Tuning an antibody against a ribbon-helix-helix protein

An arginine sits on a loop between helices in our target, a putative DNA-binding ribbon-helix-helix protein from Alphaproteobacteria. The starting antibody Fv meets it with the light chain, while the heavy chain lies against the helices.

Target sequence: MIRKHSVSLHGHRTSFSLEDAFYDELKSLAERNGKTLAQQIRIIDDTRRPEVNLSSAIRLAVLANMKDRLSQQGVA

Starting antibody: VH: EVQLVQSGAEVKKPGSSVKVSCKASGYTFTFDYMHWVRQAPGQGLEWIGEIDPENGKTNYNQKFKDRATLTVDKSTSTAYMELSSLRSEDTAVYYCARAKLTYQIIYLMDIWGQGTLVTVSS VL: DIQMTQSPSSVSASVGDRVTITCKASQGIRKVFAWYQQKPGKSPKLLIYAANNLHSGVPSRFSDSGSGTDFTLTISSLQPEDFATYFCQQSYTDPYTFGGGTKVEIK

Computed backbone of the complex, before any changes:
């Protein structure tokens, strides 16, 4: 299920669309990093390349986190 | 441990080609891009290009696009950089580096090979 | 291409000194940058990135700041193992580019 979400970034309301599974993983990522959801999204928005929109950047961040966790499980 | 081990030093004549290897171990080779960077003696760092080991897709610094070829061999977890039409100004240490995408979506060269000195002299 | 202009080119300092290195991008790169340390005869080593993100195993005496075009690396209390050359790097757009380096030397 893709849902529209709204967040305040640098004092401005910004929206993005995510599948529920990606949104849930984004929330988990923020909690693990000790960040609010808005803080985590701000970090991603501040570091994304100019050709990558915010929704895509969030999906990439979730993917990168999952790959990192998988690699850690594979290291004995 | 994560390691990138490069082939040994090379001495080449002008006009020839060199192919440097970079063998990866300790991580999933296809998860992360491989970059190539060079450093001429006493100088800074210069990006040559990158390759996605999963599909072989490359992206080159335009300066090198006509002379550099990046390839991978997934079966041996080895990346290769070939530079053709060598000149004396190509004398440098050539590095491979793994570029890991972080959850902050920035690509970081977090592991580097030991470097391969390529000397081009007549 | 985005030019990364690094200053100073060298710093002569003593153990315990505070050292600040600056890097300026020719256009805005948000926070898409990193700092590398290189000792003589060795490959570069990732140090810190995207303001406040220390790489694993890097001491807390290293910090960085900046967004847009102006960036700093600070070593709060220089240690003997910190004498090296430091490079900034942008990965905001291709080609990736590096600063010219700052050599930190024993006074």

That arginine is R49. Numbering runs sequentially along each chain, without an antibody numbering scheme. All structures and shifts in binding here are computed, and none has been confirmed by measurement.

What happens with heavy-chain Q to A at position 104, plus light-chain R to L at 30, Y to L at 92 and Y to T at 96? The originals touch target I43 and D46 through P50. Predicted affinity falls sharply. No reliable pose emerges to explain why.

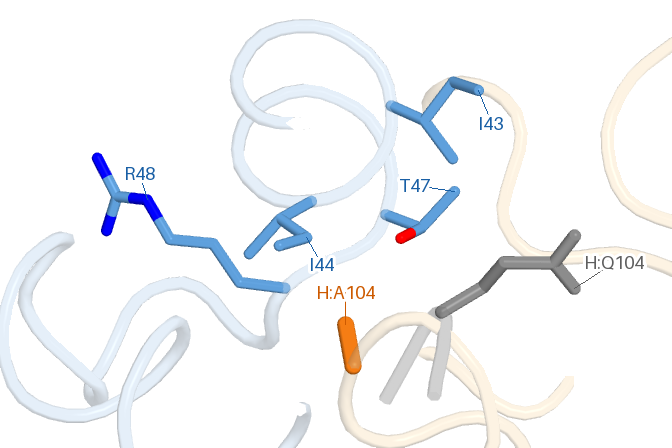
Heavy-chain Q to A at 104 near target I43 and T47, with the old side chain gray, the new orange and the target blue. These views use one predicted model apiece and draw its polar contacts as dashes; a bond that most other predictions lack is treated as absent in the text.

How about heavy-chain Y to W at position 103 and I to L at 105, with light-chain V to I at 32 and Y to R at 92? Heavy-chain Y103 meets target L29 and N33, and the others cover T47 through P50, A57, L60 and A61. Predicted binding is essentially unchanged. Tryptophan adds target Q40, I43, I44 and A61, but losses elsewhere, including a hydrogen bond to R49, may offset that.

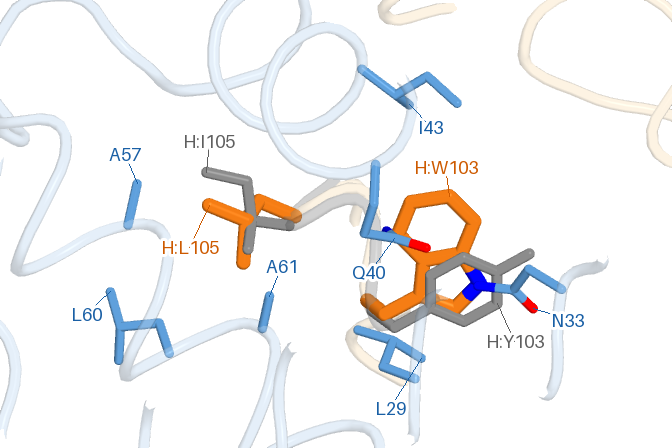
Heavy-chain Y to W at 103 and I to L at 105 near target L29 and L60.

Next, what of heavy-chain Q to H at position 104, with light-chain R to E at 30, Y to D at 92 and T to Y at 93? These sites touch target I43 and D46 through P50. The mutant is far less likely to bind, by the model. Its placement is uncertain, but target D46 may repel the new glutamate.

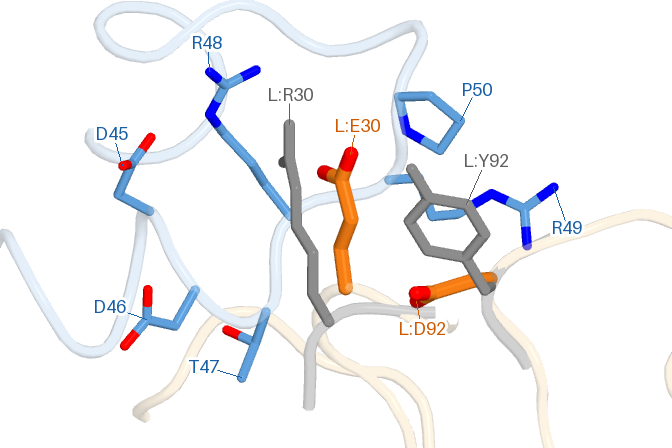
Light-chain R to E at 30 and Y to D at 92, overlaid on the earlier pose near target D46 and P50.

What follows from heavy-chain F to V at position 31, with light-chain Y to F at 92, D to S at 94 and Y to W at 96? The phenylalanine rests against target K67 and L70, the tyrosines adjoin R49, and the aspartate salt-bridges it. The combination is computed to be strongly unfavorable. No dependable pose results, though losing that charge pair could contribute.

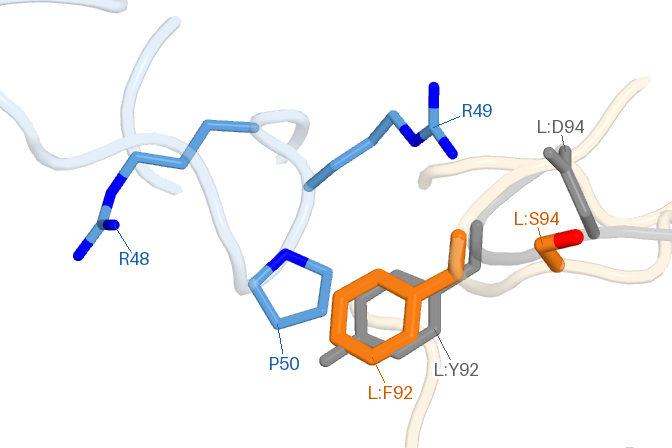
Light-chain Y to F at 92 and D to S at 94 near target R49.

How does heavy-chain I to Q at position 105 fare with light-chain R to K at 30 and S to D at 91? The isoleucine nestles among target T47, R48, A57, L60 and A61, while the others contact D46, R48 and R49. Predicted affinity falls. Glutamine loses target T47, and the new aspartate takes over the R49 salt bridge from light-chain D94, perhaps a poor trade.

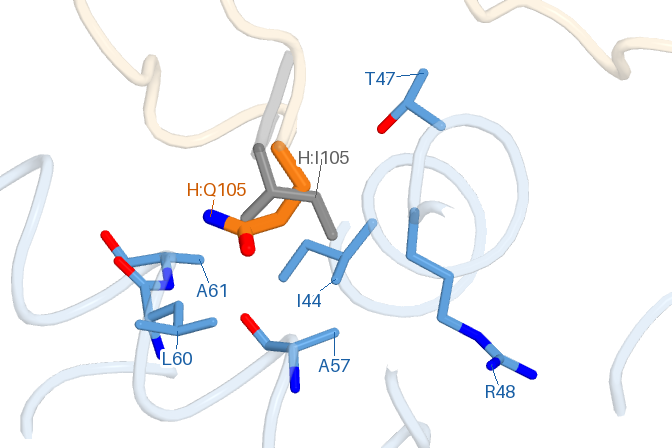
Heavy-chain I to Q at 105 near target A57 and L60.

And heavy-chain F to Y at position 31 and I to L at 105, with light-chain Y to T at 96? The originals touch target K67 and L70, the patch around L60, and, faintly, R49. This is predicted to diminish binding. Tyrosine only grazes target K67 and leucine loses T47, suggesting looser packing.

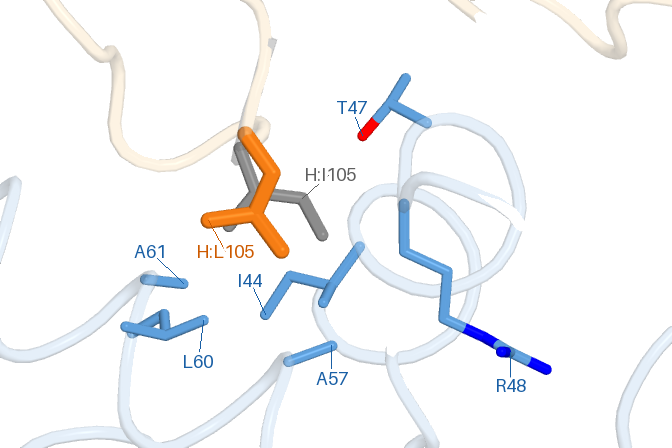
Heavy-chain I to L at 105 near target T47 and L60.

What about heavy-chain K to D at position 100 and I to H at 105, with light-chain R to E at 30 and V to Y at 32? The lysine pairs with target D68, and the others' contacts include D46 and T47. Predicted affinity falls steeply. The pose is unresolved, but acids facing acids plausibly repel.

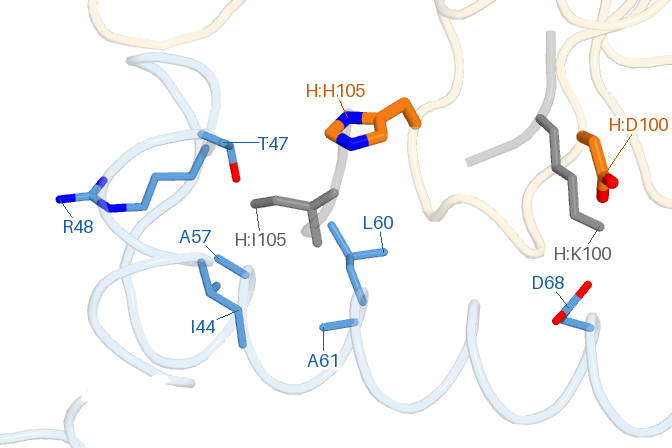
Heavy-chain I to H at 105 and K to D at 100, overlaid on the earlier pose near target L60 and D68.

Where does heavy-chain Y to Q at position 103 lead, alongside light-chain R to T at 30, Y to P at 92 and D to I at 94? The old contacts include target L29, N33, D46 and R49. The mutant is far inferior by the score. No trustworthy structure emerges, though lost aromatic packing and a missing salt bridge are candidate causes.

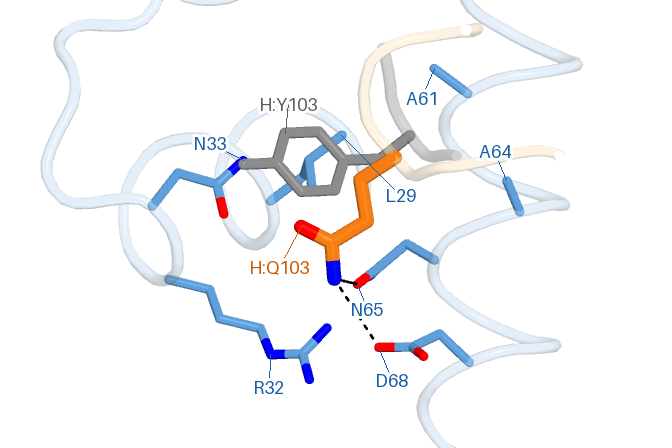
Heavy-chain Y to Q at 103 near target L29 and N33.

What comes of heavy-chain F to Y at position 31, with light-chain Y to W at 92, T to D at 93 and D to W at 94? The originals meet target K67, L70, R49 and P50. The swaps are computed to be unfavorable. The geometry is uncertain, but the relocated aspartate may not replace the original salt bridge.

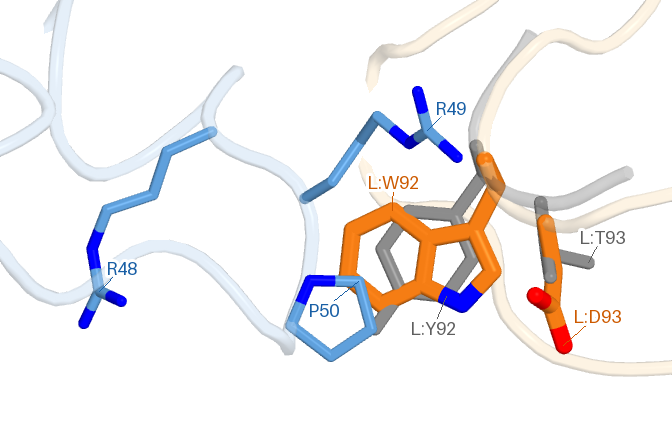
Light-chain Y to W at 92 and T to D at 93 near target R49 and P50.

How about heavy-chain L to W at position 101 and Y to D at 103, with light-chain V to N at 32 and T to D at 93? These sites touch target A64, L29, N33, T47 and, lightly, R49. Predicted affinity falls a long way. No clear pose forms, and aspartate probably suits the greasy target L29 poorly.

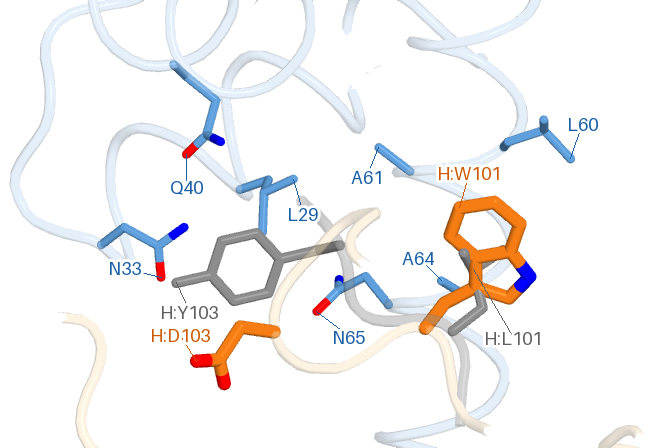
Heavy-chain Y to D at 103 and L to W at 101, overlaid on the earlier pose near target L29 and A64.

What of heavy-chain T to I at position 28, with light-chain V to A at 32 and Y to Q at 96? The threonine has no stable contact, the valine meets target T47, and the tyrosine grazes R49. Predicted affinity rises, making this the current lead. Isoleucine brushes target S71 and V75, alanine skims D46 and T47, and glutamine holds nothing steadily. Such faint contacts leave the gain unexplained.

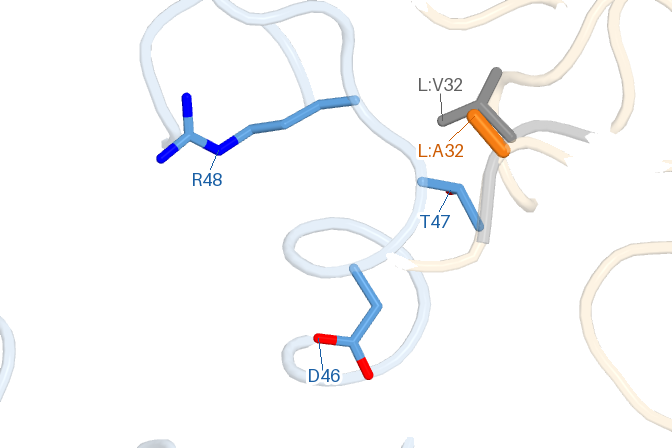
Light-chain V to A at 32 near target D46 and T47.

How does this lead respond to heavy-chain Y to L at position 103 and I to D at 105, with light-chain K to N at 31 and A to Y at 32? The old contacts include target L29, L60 and D46. The mutant is much less likely to bind, by the model. It cannot be placed reliably, but burying aspartate among nonpolar residues is probably costly.

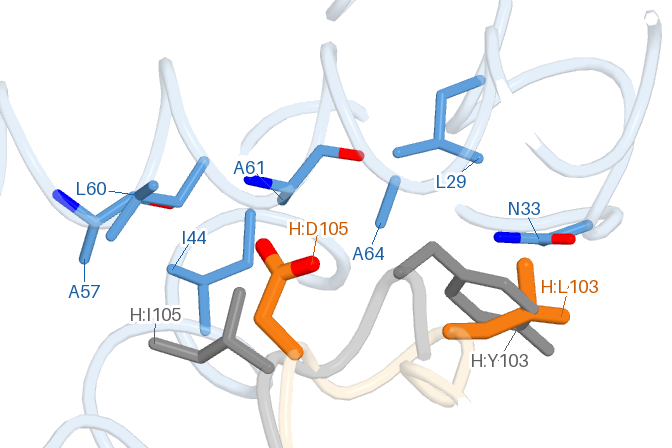
Heavy-chain I to D at 105 and Y to L at 103, overlaid on the earlier pose near target L60 and L29.

And heavy-chain F to L at position 31, with light-chain K to M at 31, S to T at 91 and Y to T at 92? The originals contact target K67, L70, D46, R49 and P50. This is predicted to diminish binding greatly. Backbone hydrogen bonds persist, but leucine misses target L70 and light-chain T92 only skims R49 and P50, suggesting the lost rings matter.

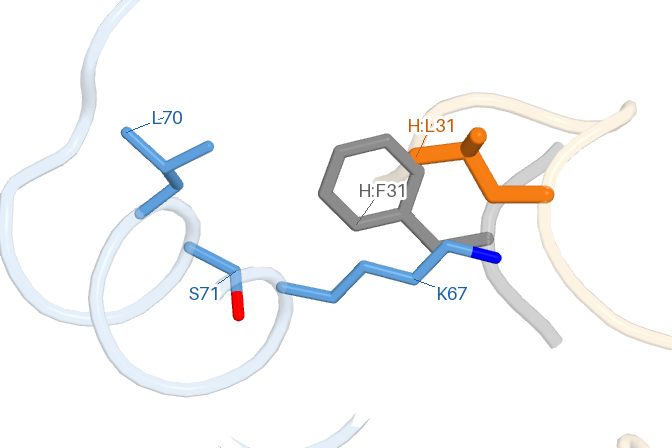
Heavy-chain F to L at 31 near target K67 and L70.

What happens with heavy-chain Q to T at position 104 and I to L at 106, plus light-chain R to K at 30 and N to M at 53? The first three touch target I43 and D45 through T47, while the asparagine has no steady partner. The set is predicted to boost binding and becomes the current lead. Those contacts survive and methionine adds packing against target I43, a plausible hydrophobic gain.

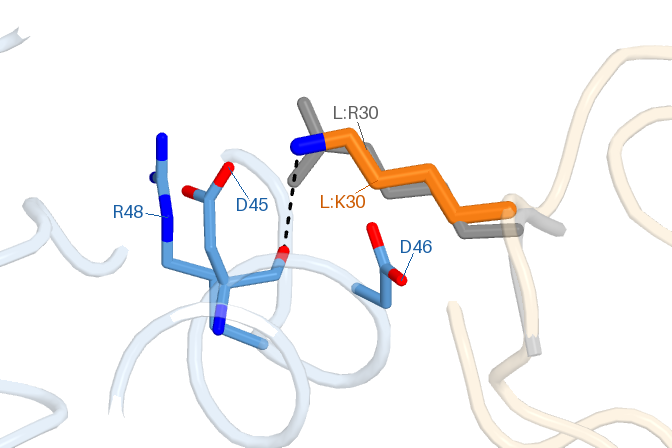
Light-chain R to K at 30 near target D45, D46 and R48.

What about heavy-chain K to E at position 100, L to F at 101 and I to N at 105, with light-chain Q to Y at 96? These meet target D68, A64, the L60 patch and, faintly, R49. The mutant is inferior by the score. Phenylalanine adds target L60, but glutamate faces the like-charged D68 and asparagine keeps only A57, which together probably outweigh it.

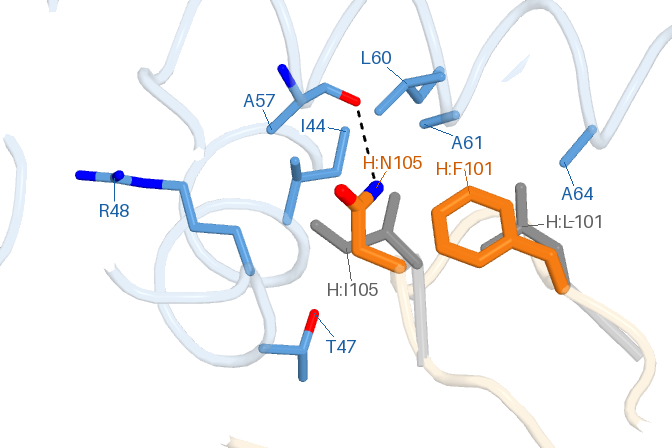
Heavy-chain I to N at 105 and L to F at 101 near target A57, L60 and A64.

How do heavy-chain T to L at position 102, I to Q at 105 and M to L at 109 fare with light-chain T to I at 93? In order, the originals graze target A64, cover the L60 patch, hold nothing steadily and touch P50. The swaps are computed to be favorable and join the current lead. Glutamine retains target T47, R48 and A57 and adds a backbone hydrogen bond to T47, isoleucine keeps P50, and neither leucine makes lasting contact. Heavy-chain Y103 gains target R32 and Q40, so the loop may be settling differently.

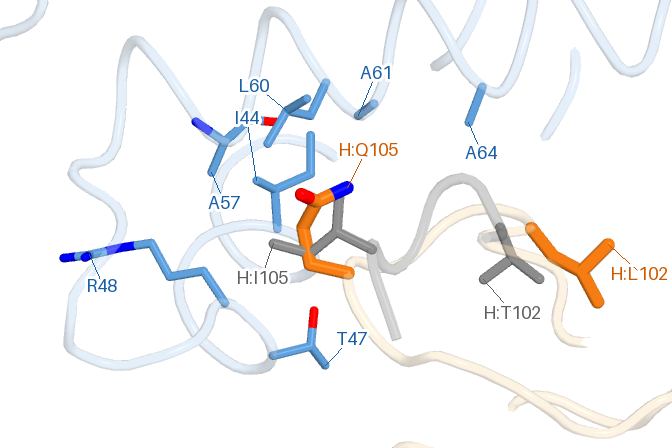
Heavy-chain I to Q at 105 and T to L at 102 near target T47 and A64.

What follows from heavy-chain Y to D at position 103, T to Q at 104 and L to F at 106, with light-chain D to Q at 94? The old contacts include target L29, R32, I43, T47 and R49. Predicted affinity falls sharply. Aspartate merely brushes target N33, heavy-chain Q104 shifts to A61, and phenylalanine keeps T47. Losing the tyrosine's packing and the R49 salt bridge likely contributes.

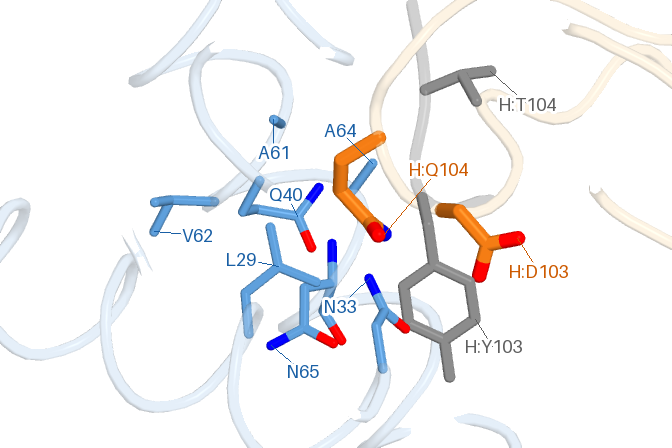
Heavy-chain Y to D at 103 and T to Q at 104 near target N33 and A61.

The best design carries heavy-chain I28, L102, T104, Q105, L106 and L109, with light-chain K30, A32, M53, I93 and Q96. It is far superior to the start by the score, and its interface is modelled with moderate confidence.

Final antibody: VH: EVQLVQSGAEVKKPGSSVKVSCKASGYIFTFDYMHWVRQAPGQGLEWIGEIDPENGKTNYNQKFKDRATLTVDKSTSTAYMELSSLRSEDTAVYYCARAKLLYTQLYLLDIWGQGTLVTVSS VL: DIQMTQSPSSVSASVGDRVTITCKASQGIKKAFAWYQQKPGKSPKLLIYAANMLHSGVPSRFSDSGSGTDFTLTISSLQPEDFATYFCQQSYIDPQTFGGGTKVEIK

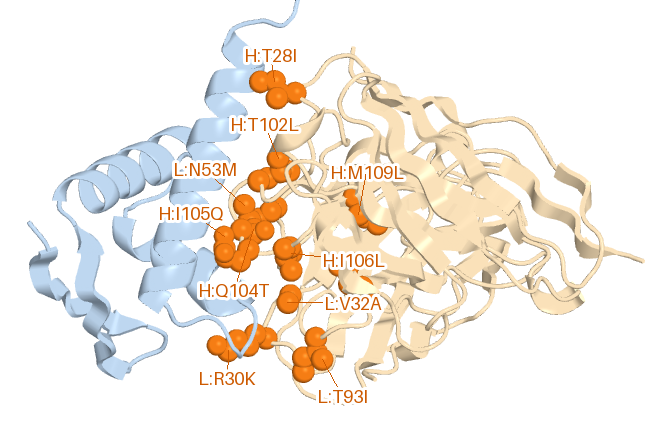
The final complex, with the target pale blue, the binder pale orange and changed side chains as orange spheres.

Because the swaps come in groups, individual preferences are inferences. The predictions favor complementary charges: light-chain D94 against target R49, heavy-chain K100 against target D68, and a basic residue at light-chain 30 beside target D46. They favor aromatic rings at heavy-chain 103 against target L29 and N33, with heavy-chain F31 on target K67 and L70 and light-chain Y92 on target P50. Heavy-chain 105 accepts isoleucine or, depending on accompanying swaps, leucine or glutamine. Extra nonpolar contact near target I43 and S71 may help. The changes to avoid are acids at heavy-chain 100, 103 or 105 or light-chain 30, and removing the aspartate that pairs with target R49.